User: The target is a DUF1987 domain-containing protein from a Bacteroidales bacterium: MNNLFVDATSITPRVEFSKHENIFRIEGKSLPEDVKNFYLPLIQWFDQYKLDPNPTTNLFIDLEYFNTSSSKMILIILNKIRDIQKNGYQVLVIWSYPPHDVEIEESGEEFAELLNIPFQFISKS
The starting nanobody, numbered sequentially along its chain, is: QVQLVETGGGLVQPGGSLRLSCTASGFSISNLIATWYRQAPGKQRELVAVINSDGDETNYTDSVRGRFTISRDNTKNMVYLQMNSLKPEDTAVYYCNVLSSSSWGQGTQVTVSS

Co-folded model of the target and the binder:
């Protein structure tokens, strides 16, 4: 399964998905002008990955900022993580947030409650 | 220029302890989440521990929880892994990594054998 790597821009996050390295990271800011075009490759990657996932999947989400349309796409990706857990594999979402941004932390908490999958919340200093 | 260097590995008997160190050079880790991973021969690399930038929030994989402690010293640009009550299953090459880095060091070999 090929790696997915996307360089960050001022409005789109850095993405690094590697099954071989066991790395799953989305970092930066998410304000894409075409949210579907940006996130479709990420969603498709996890649709393939979840068919034969690693025994443990740790997804790092380290976003300083994201808009509502990105939030919907992030939820779709997180549903793929829930599918992996439902098939008997271990999952963890490591949700990092800026220390003064209660909205980012609260969004992660809402996702955790909605999906009932394990989250670790980590404040960035 | 940008490097992560792991040290402190070695051969130890079951029940023993080791302290691993990770030195970053060419950049500052003080604003970055730091991690330890390990890879046993023939197995996939697995996350072991996570620590936030201030060092006050940590998480561990279940197999090491209560035995391993991740810590950091931002003034020295270093990350540590204290490993206690070591088991043969902990035998692996240990790597430190920080978020936003796609570079890996050589790692440090830990071998737990009687």
């Amino acid at each position: 399964m090929n790696n997915l790597f996307v360089d960050a821009t001022s409005i789109t996050p850095r993405v690094e998905f590697s099954k071989h390295e066991n790395i799953f990271r989305i970092e930066g800011k998410s304000l894409p002008e075409d949210v579907k075009n940006f996130y479709l490759p990420l969603i498709q990657w996890f649709d393939q990955y979840k068919l034969d996932p690693n025994p443990t999947t740790n997804l790092f989400i380290d976003l300083e900022y994201f808009n509502t349309s990105s939030s919907k796409m992030i939820l779709i990706i997180l549903n793929k993580i829930r599918d992996i857990q439902k098939n008997g594999y271990q999952v963890l979402v490591i949700w990092s947030y800026p220390p003064h941004d209660v909205e980012i932390e609260e969004s992660g908490e809402e996702f955790a409650e909605l999906l009932n999958i394990p989250f670790q919340f980590i404040s960035k200093s | 220029q940008v490097q992560l260097v792991e040290t402190g590995g070695g051969l130890v008997q079951p029940g023993g302890s080791l302290r691993l160190s990770c030195t970053a050079s060419g950049f500052s880790i003080s604003n970055l989440i730091a991690t330890w991973y390990r890879q046993a021969p023939g197995k996939q690399r697995e996350l072991v521990a996570v620590i936030n930038s201030d060092g006050d929030e940590t998480n561990y994989t279940d197999s090491v929880r209560g035995r391993f402690t991740i810590s950091r010293d931002n003034t020295k640009n270093m990350v540590y892994l204290q490993m206690n009550s070591l088991k043969p299953e902990d035998t692996a090459v240990y790597y430190c990594n920080v978020l936003s880095s796609s570079s890996w060091g050589q790692g440090t070999q830990v071998t737990v054998s009687s």

Model: All structures and binding effects described here come from a prediction model, not from laboratory measurement.

User: The first step pairs N31D and I33L in the binder's CDR1. N31 has no steady contact, while I33 rests against the target's I122. Does the pair weaken or strengthen the association?

Model: It is predicted to strengthen it, and the variant becomes the incumbent. D31 still has no steady partner, and L33 grazes the target's D62, S96, I122 and K124. Elsewhere, binder S53 gains a backbone-to-backbone hydrogen bond with target K124, and binder S102 a hydrogen bond to target R14. These may explain the gain, but neither mutation can be credited alone.

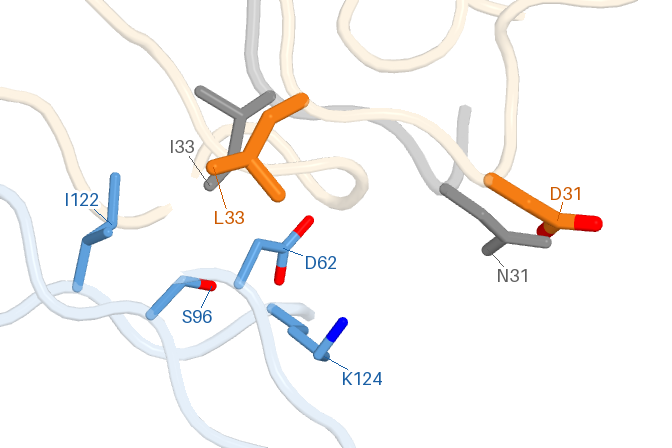
N31D and I33L with target D62, S96, I122 and K124; old side chains are gray, new ones orange and target residues blue. The close-ups each come from a single predicted structure, whose polar contacts are dashed; the discussion ignores those that don't recur across predictions.

User: In CDR2, N52 contacts the target's I122 and S125 and hydrogen-bonds to its S123 backbone. Describe the consequence of N52F.

Model: Decline, and a large one in the prediction. The model finds no convincing placement for the variant. Phenylalanine is bulkier and cannot make the amide's hydrogen bond, which probably matters.

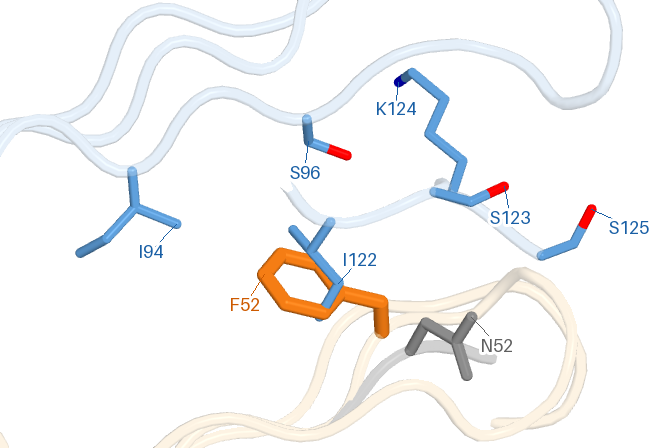
N52F laid onto the incumbent's pose, with target I122, S123, K124 and S125.

User: L33 lightly touches the target's D62, S96, I122 and K124. Is L33N an upgrade?

Model: No, a severe predicted downgrade, with no reliable binding arrangement. Asparagine is close to leucine in size but polar, so even this light contact seems to need a hydrophobic side chain.

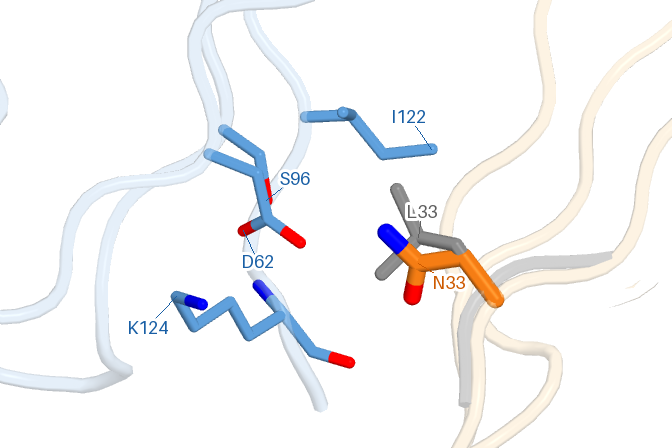
L33N laid onto the incumbent's pose, with target D62, S96, I122 and K124.

User: S101 in CDR3 just brushes the target's R14, E16 and R25. Judge S101G: does binding drop?

Model: Yes, predicted binding drops sharply, and the docking becomes uncertain. Such faint contacts hardly explain that. Glycine may make the loop too flexible to hold its neighbors in place.

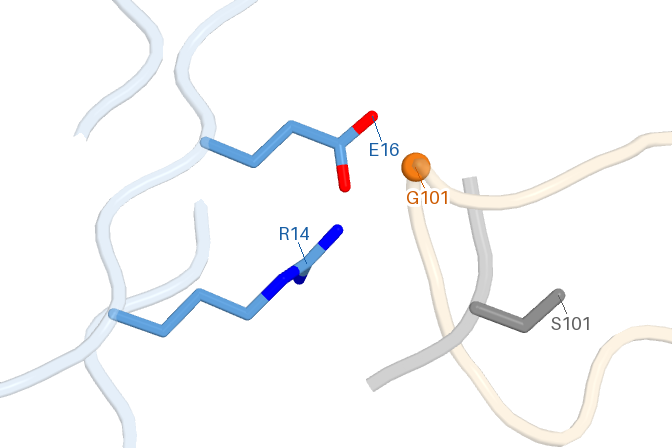
S101G laid onto the incumbent's pose, with target R14 and E16.

User: E57 in CDR2 lies against the target's I122 and S123, hydrogen-bonding to the S123 backbone. Does E57I weaken or strengthen the association?

Model: It weakens it greatly in the model, which cannot settle on a complex. Isoleucine could offer hydrophobic contact, but it has no polar group for the target's backbone, a likely reason for the loss.

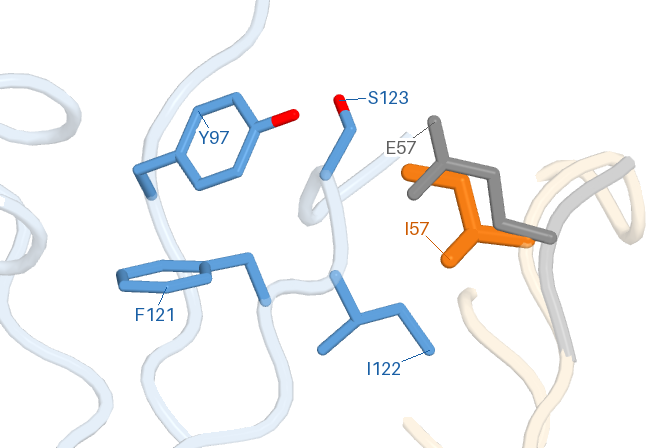
E57I laid onto the incumbent's pose, with target F121, I122 and S123.

User: Next, D54I comes with S101G. D54 in CDR2 contacts the target's S125, and S101 skims its R14, E16 and R25. What is the consequence?

Model: Decline, predicted to be steep, with no dependable placement. S101G does as much by itself, so this step says little about D54I.

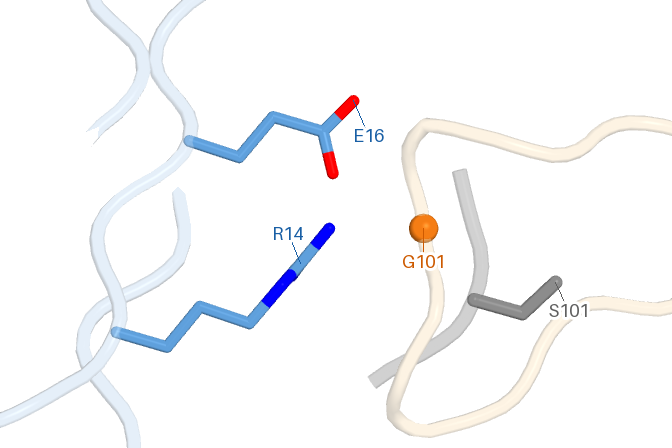
The S101G mutation with target R14 and E16.

User: L99 in CDR3 nestles against the target's R25, E27, F60 and D62. Is L99Y an upgrade?

Model: No, the model makes it a major downgrade and cannot dock it with confidence. Tyrosine's long, rigid side chain may not fit the space among those residues.

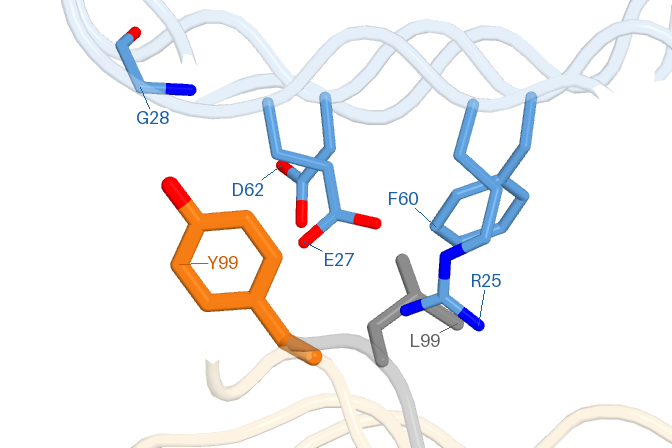
L99Y with target R25, E27, F60 and D62.

User: Back to N52, which touches the target's I122 and S125 and bonds to its S123 backbone. Does binding drop with N52R?

Model: Yes, it is expected to drop heavily, and no clear complex emerges. Arginine can donate hydrogen bonds, but it is long and would bring positive charge near target K124. Together with N52F, this suggests the position needs a compact polar residue.

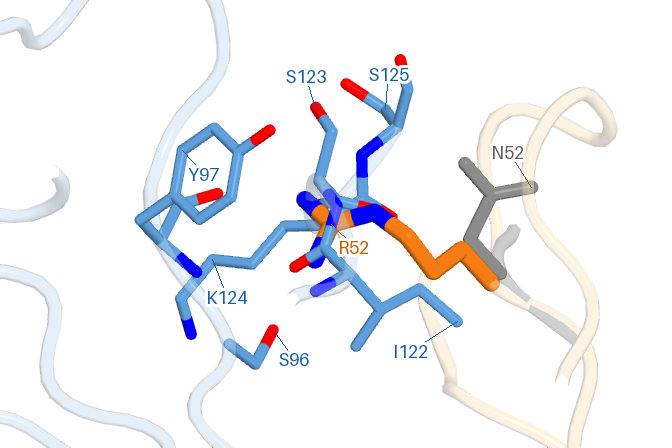
N52R laid onto the incumbent's pose, with target I122, S123, K124 and S125.

User: S100 in CDR3 hydrogen-bonds to the target's E27 through both backbone and side chain. Does S100P weaken or strengthen the association?

Model: It weakens it in the prediction, though less drastically. P100 only grazes target E27, as expected of a residue with neither a backbone NH nor a hydroxyl. Binder E57, L99 and S102 also lose their contacts with target I122, D62 and R14, respectively, suggesting a wider shift.

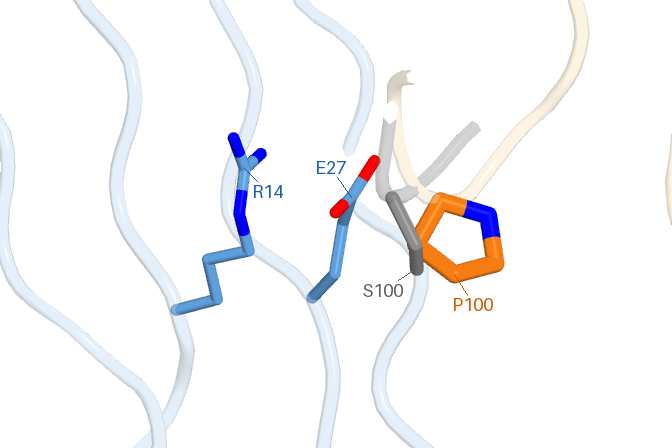
S100P with target R14 and E27.

User: L99 sits against the target's R25, E27, F60 and D62. Sum up L99I.

Model: Decline, by a wide predicted margin. I99 touches the same residues, although the bond from binder S102 to target R14 disappears. The contacts do not account for so large a loss; isoleucine's branching next to the backbone may strain the loop.

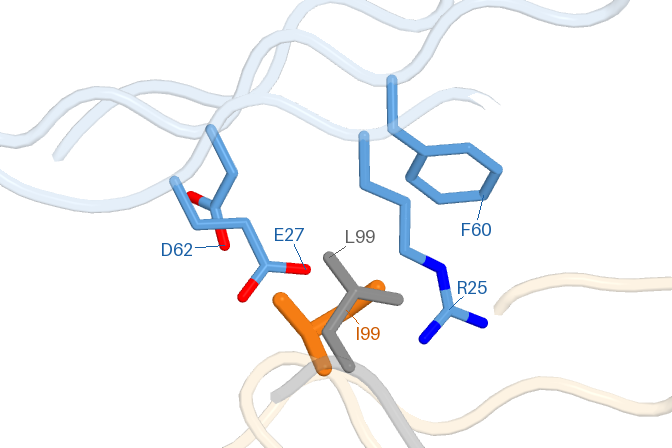
L99I with target R25, E27, F60 and D62.

User: L33 skims the target's D62, S96, I122 and K124, and N97 in CDR3 hydrogen-bonds to its R25. Is L33M with N97E an upgrade?

Model: No, a large computed downgrade, with no trustworthy docking. Glutamate could in principle pair with arginine, and methionine remains hydrophobic, but both lengthen the side chain and may upset the fit. Either or both could be responsible.

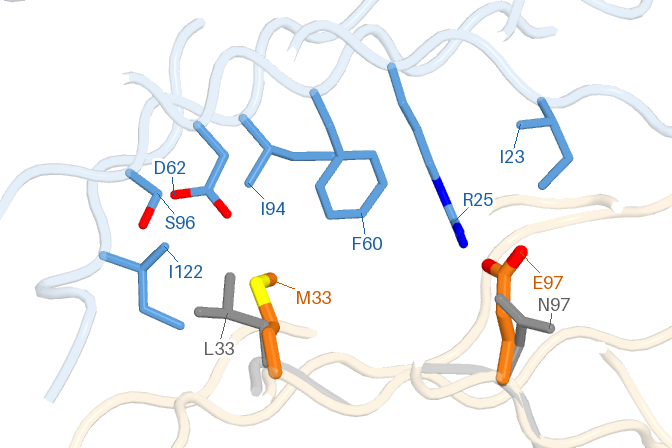
L33M and N97E laid onto the incumbent's pose, with target R25, F60, D62 and I122.

User: S53 in CDR2 hydrogen-bonds to the backbone of the target's K124 through its own backbone and side chain. Judge S53D: does binding drop?

Model: No, predicted binding climbs, and this becomes the incumbent. D53 rests against target K124 and hydrogen-bonds to the target's S125 backbone. Binder L33 now reaches target F60, while binder E57 and W104 add hydrogen bonds to target S123 and E21, respectively. Binder D54 loses its packing against target S125. A negative charge beside the lysine plausibly helps, as may the added bonds.

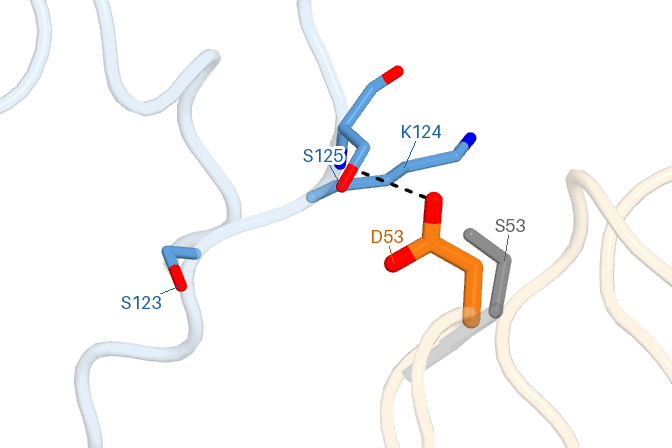
S53D with target S123, K124 and S125.

User: E57 now touches the target's I122 and S123 and bonds to both the backbone and side chain of S123. Does E57M weaken or strengthen the association?

Model: It is predicted to weaken it badly, leaving the binder's position unresolved. Methionine roughly matches glutamate's length, so this and E57I both point to the carboxylate as the important feature.

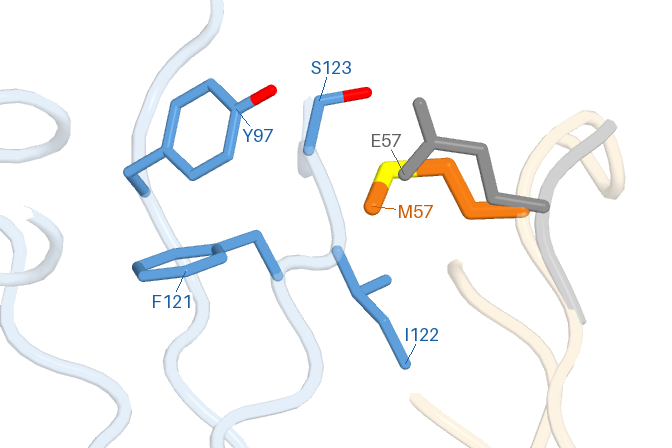
E57M laid onto the incumbent's pose, with target F121, I122 and S123.

User: D31 in CDR1 now makes faint contact with the target's K124. What is the consequence of D31E?

Model: None to speak of in the prediction, so the incumbent keeps D31. E31 makes the same faint contact, and framework Q44 picks up a hydrogen bond to target N54. This peripheral position seems to accept either acid.

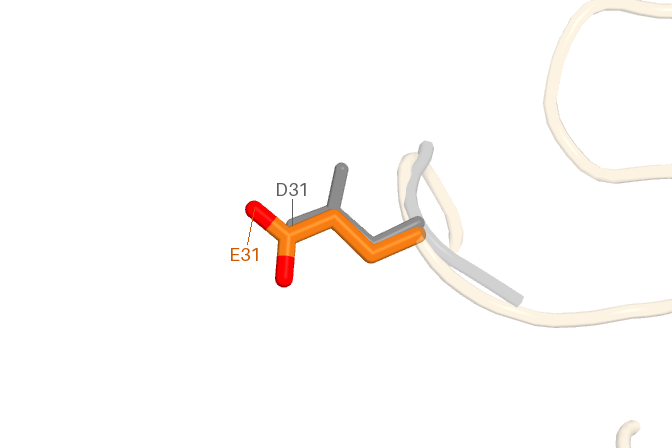
D31E, with no target residue close enough to be drawn.

User: L33 now leans on the target's F60 and K124. Is L33Y an upgrade?

Model: No, a steep downgrade in the model, which gives no credible complex. Tyrosine is probably too large here. With L33N, it suggests a preference for a medium-sized aliphatic side chain.

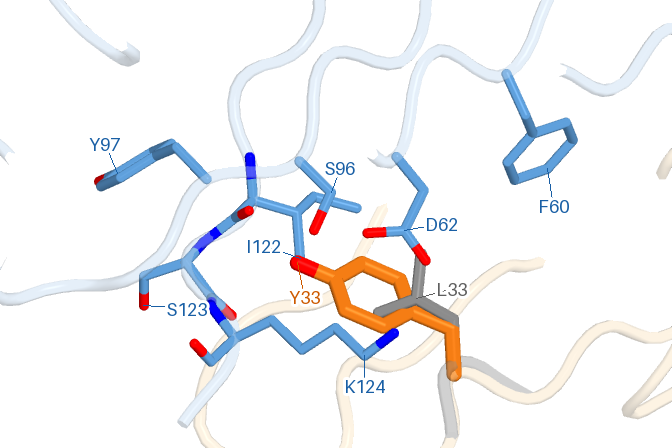
L33Y laid onto the incumbent's pose, with target F60, D62, I122 and K124.

User: L32 in CDR1 grazes the target's K124, and L99 contacts its R25, E27, F60 and D62. Judge L32W with L99W: does binding drop?

Model: Yes, computed binding falls a long way, and the placement is unreliable. Crowding at position 99 would agree with L99Y, but this step cannot separate the two tryptophans.

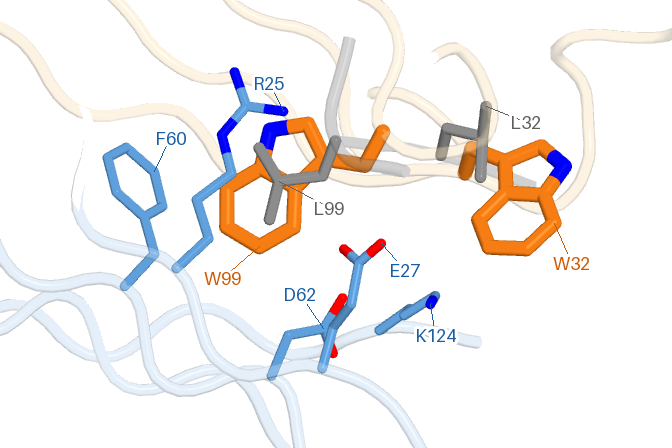
L32W and L99W with target R25, E27, F60, D62 and K124.

User: N59 in CDR2 rests against the target's Q120. Does N59H weaken or strengthen the association?

Model: It strengthens it, according to the model, and becomes the incumbent. H59 keeps that contact, adds a hydrogen bond to target Q120 and reaches target L92. The imidazole likely suits this mixed patch by offering a flat face to the leucine and a polar nitrogen to the glutamine.

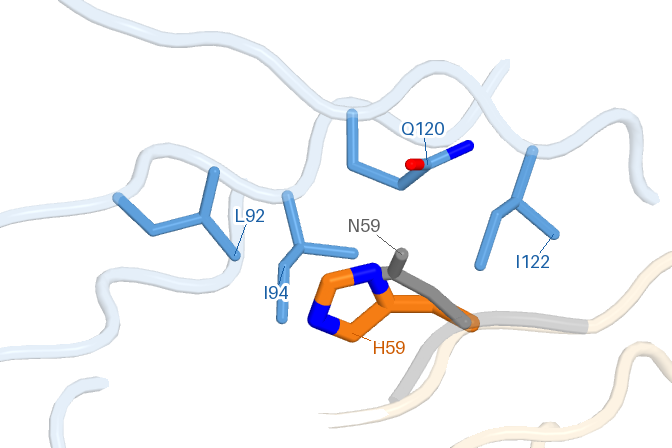
N59H with target L92, I94, Q120 and I122.

User: L99 still lies against the target's R25, E27, F60 and D62. Describe the consequence of L99H.

Model: None, or nearly none, is predicted, so L99 stays. H99 contacts target R25, E27 and F60 and hydrogen-bonds to target E27 and D62. Those bonds may offset the loss of leucine's hydrophobic surface. Histidine is smaller than tyrosine or tryptophan and lacks isoleucine's early branch, which may be why it fits.

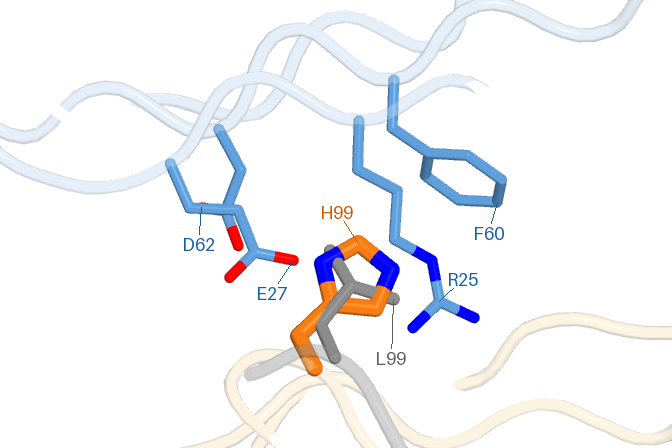
L99H with target R25, E27, F60 and D62.

User: Which design is best overall, and what does this target want from a binder?

Model: The best carries N31D, I33L, S53D and N59H, and is predicted to bind far better than the start, with a confidently modelled interface. Its sequence is: QVQLVETGGGLVQPGGSLRLSCTASGFSISDLLATWYRQAPGKQRELVAVINDDGDETHYTDSVRGRFTISRDNTKNMVYLQMNSLKPEDTAVYYCNVLSSSSWGQGTQVTVSS

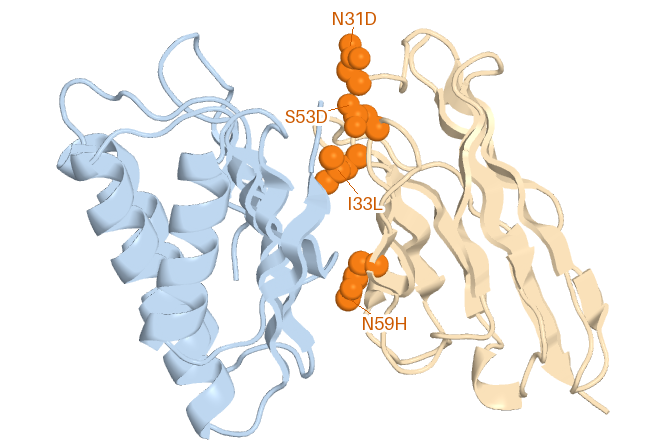
The final complex, with the target pale blue, the binder pale orange and side chains that differ from the start as orange spheres.

The predictions favor a hydrophobic center with polar contacts around it. Binder T35, L47 and V50 cover target F60, with V50 also reaching target I122, while binder Y37 and W104 lie on target I23. None of these binder positions is varied here, so their role is inferred from contacts alone.

Along the target's I122 to S125, the model favors polar CDR2 side chains: compact N52, acidic D53 beside the lysine, and E57 bonding to the serine at 123. Binder H59 suits target L92 and Q120. In CDR1, leucine is favored at 33 over asparagine or tyrosine, while 31 takes either acid.

In CDR3, binder N97 and the V98 backbone bond to target R25, S100 to target E27, and S102 to target R14. Position 99 accepts leucine or histidine. The predictions argue against tyrosine or isoleucine there, proline at 100, glycine at 101, bulky residues at 52 and hydrophobic replacements at 57.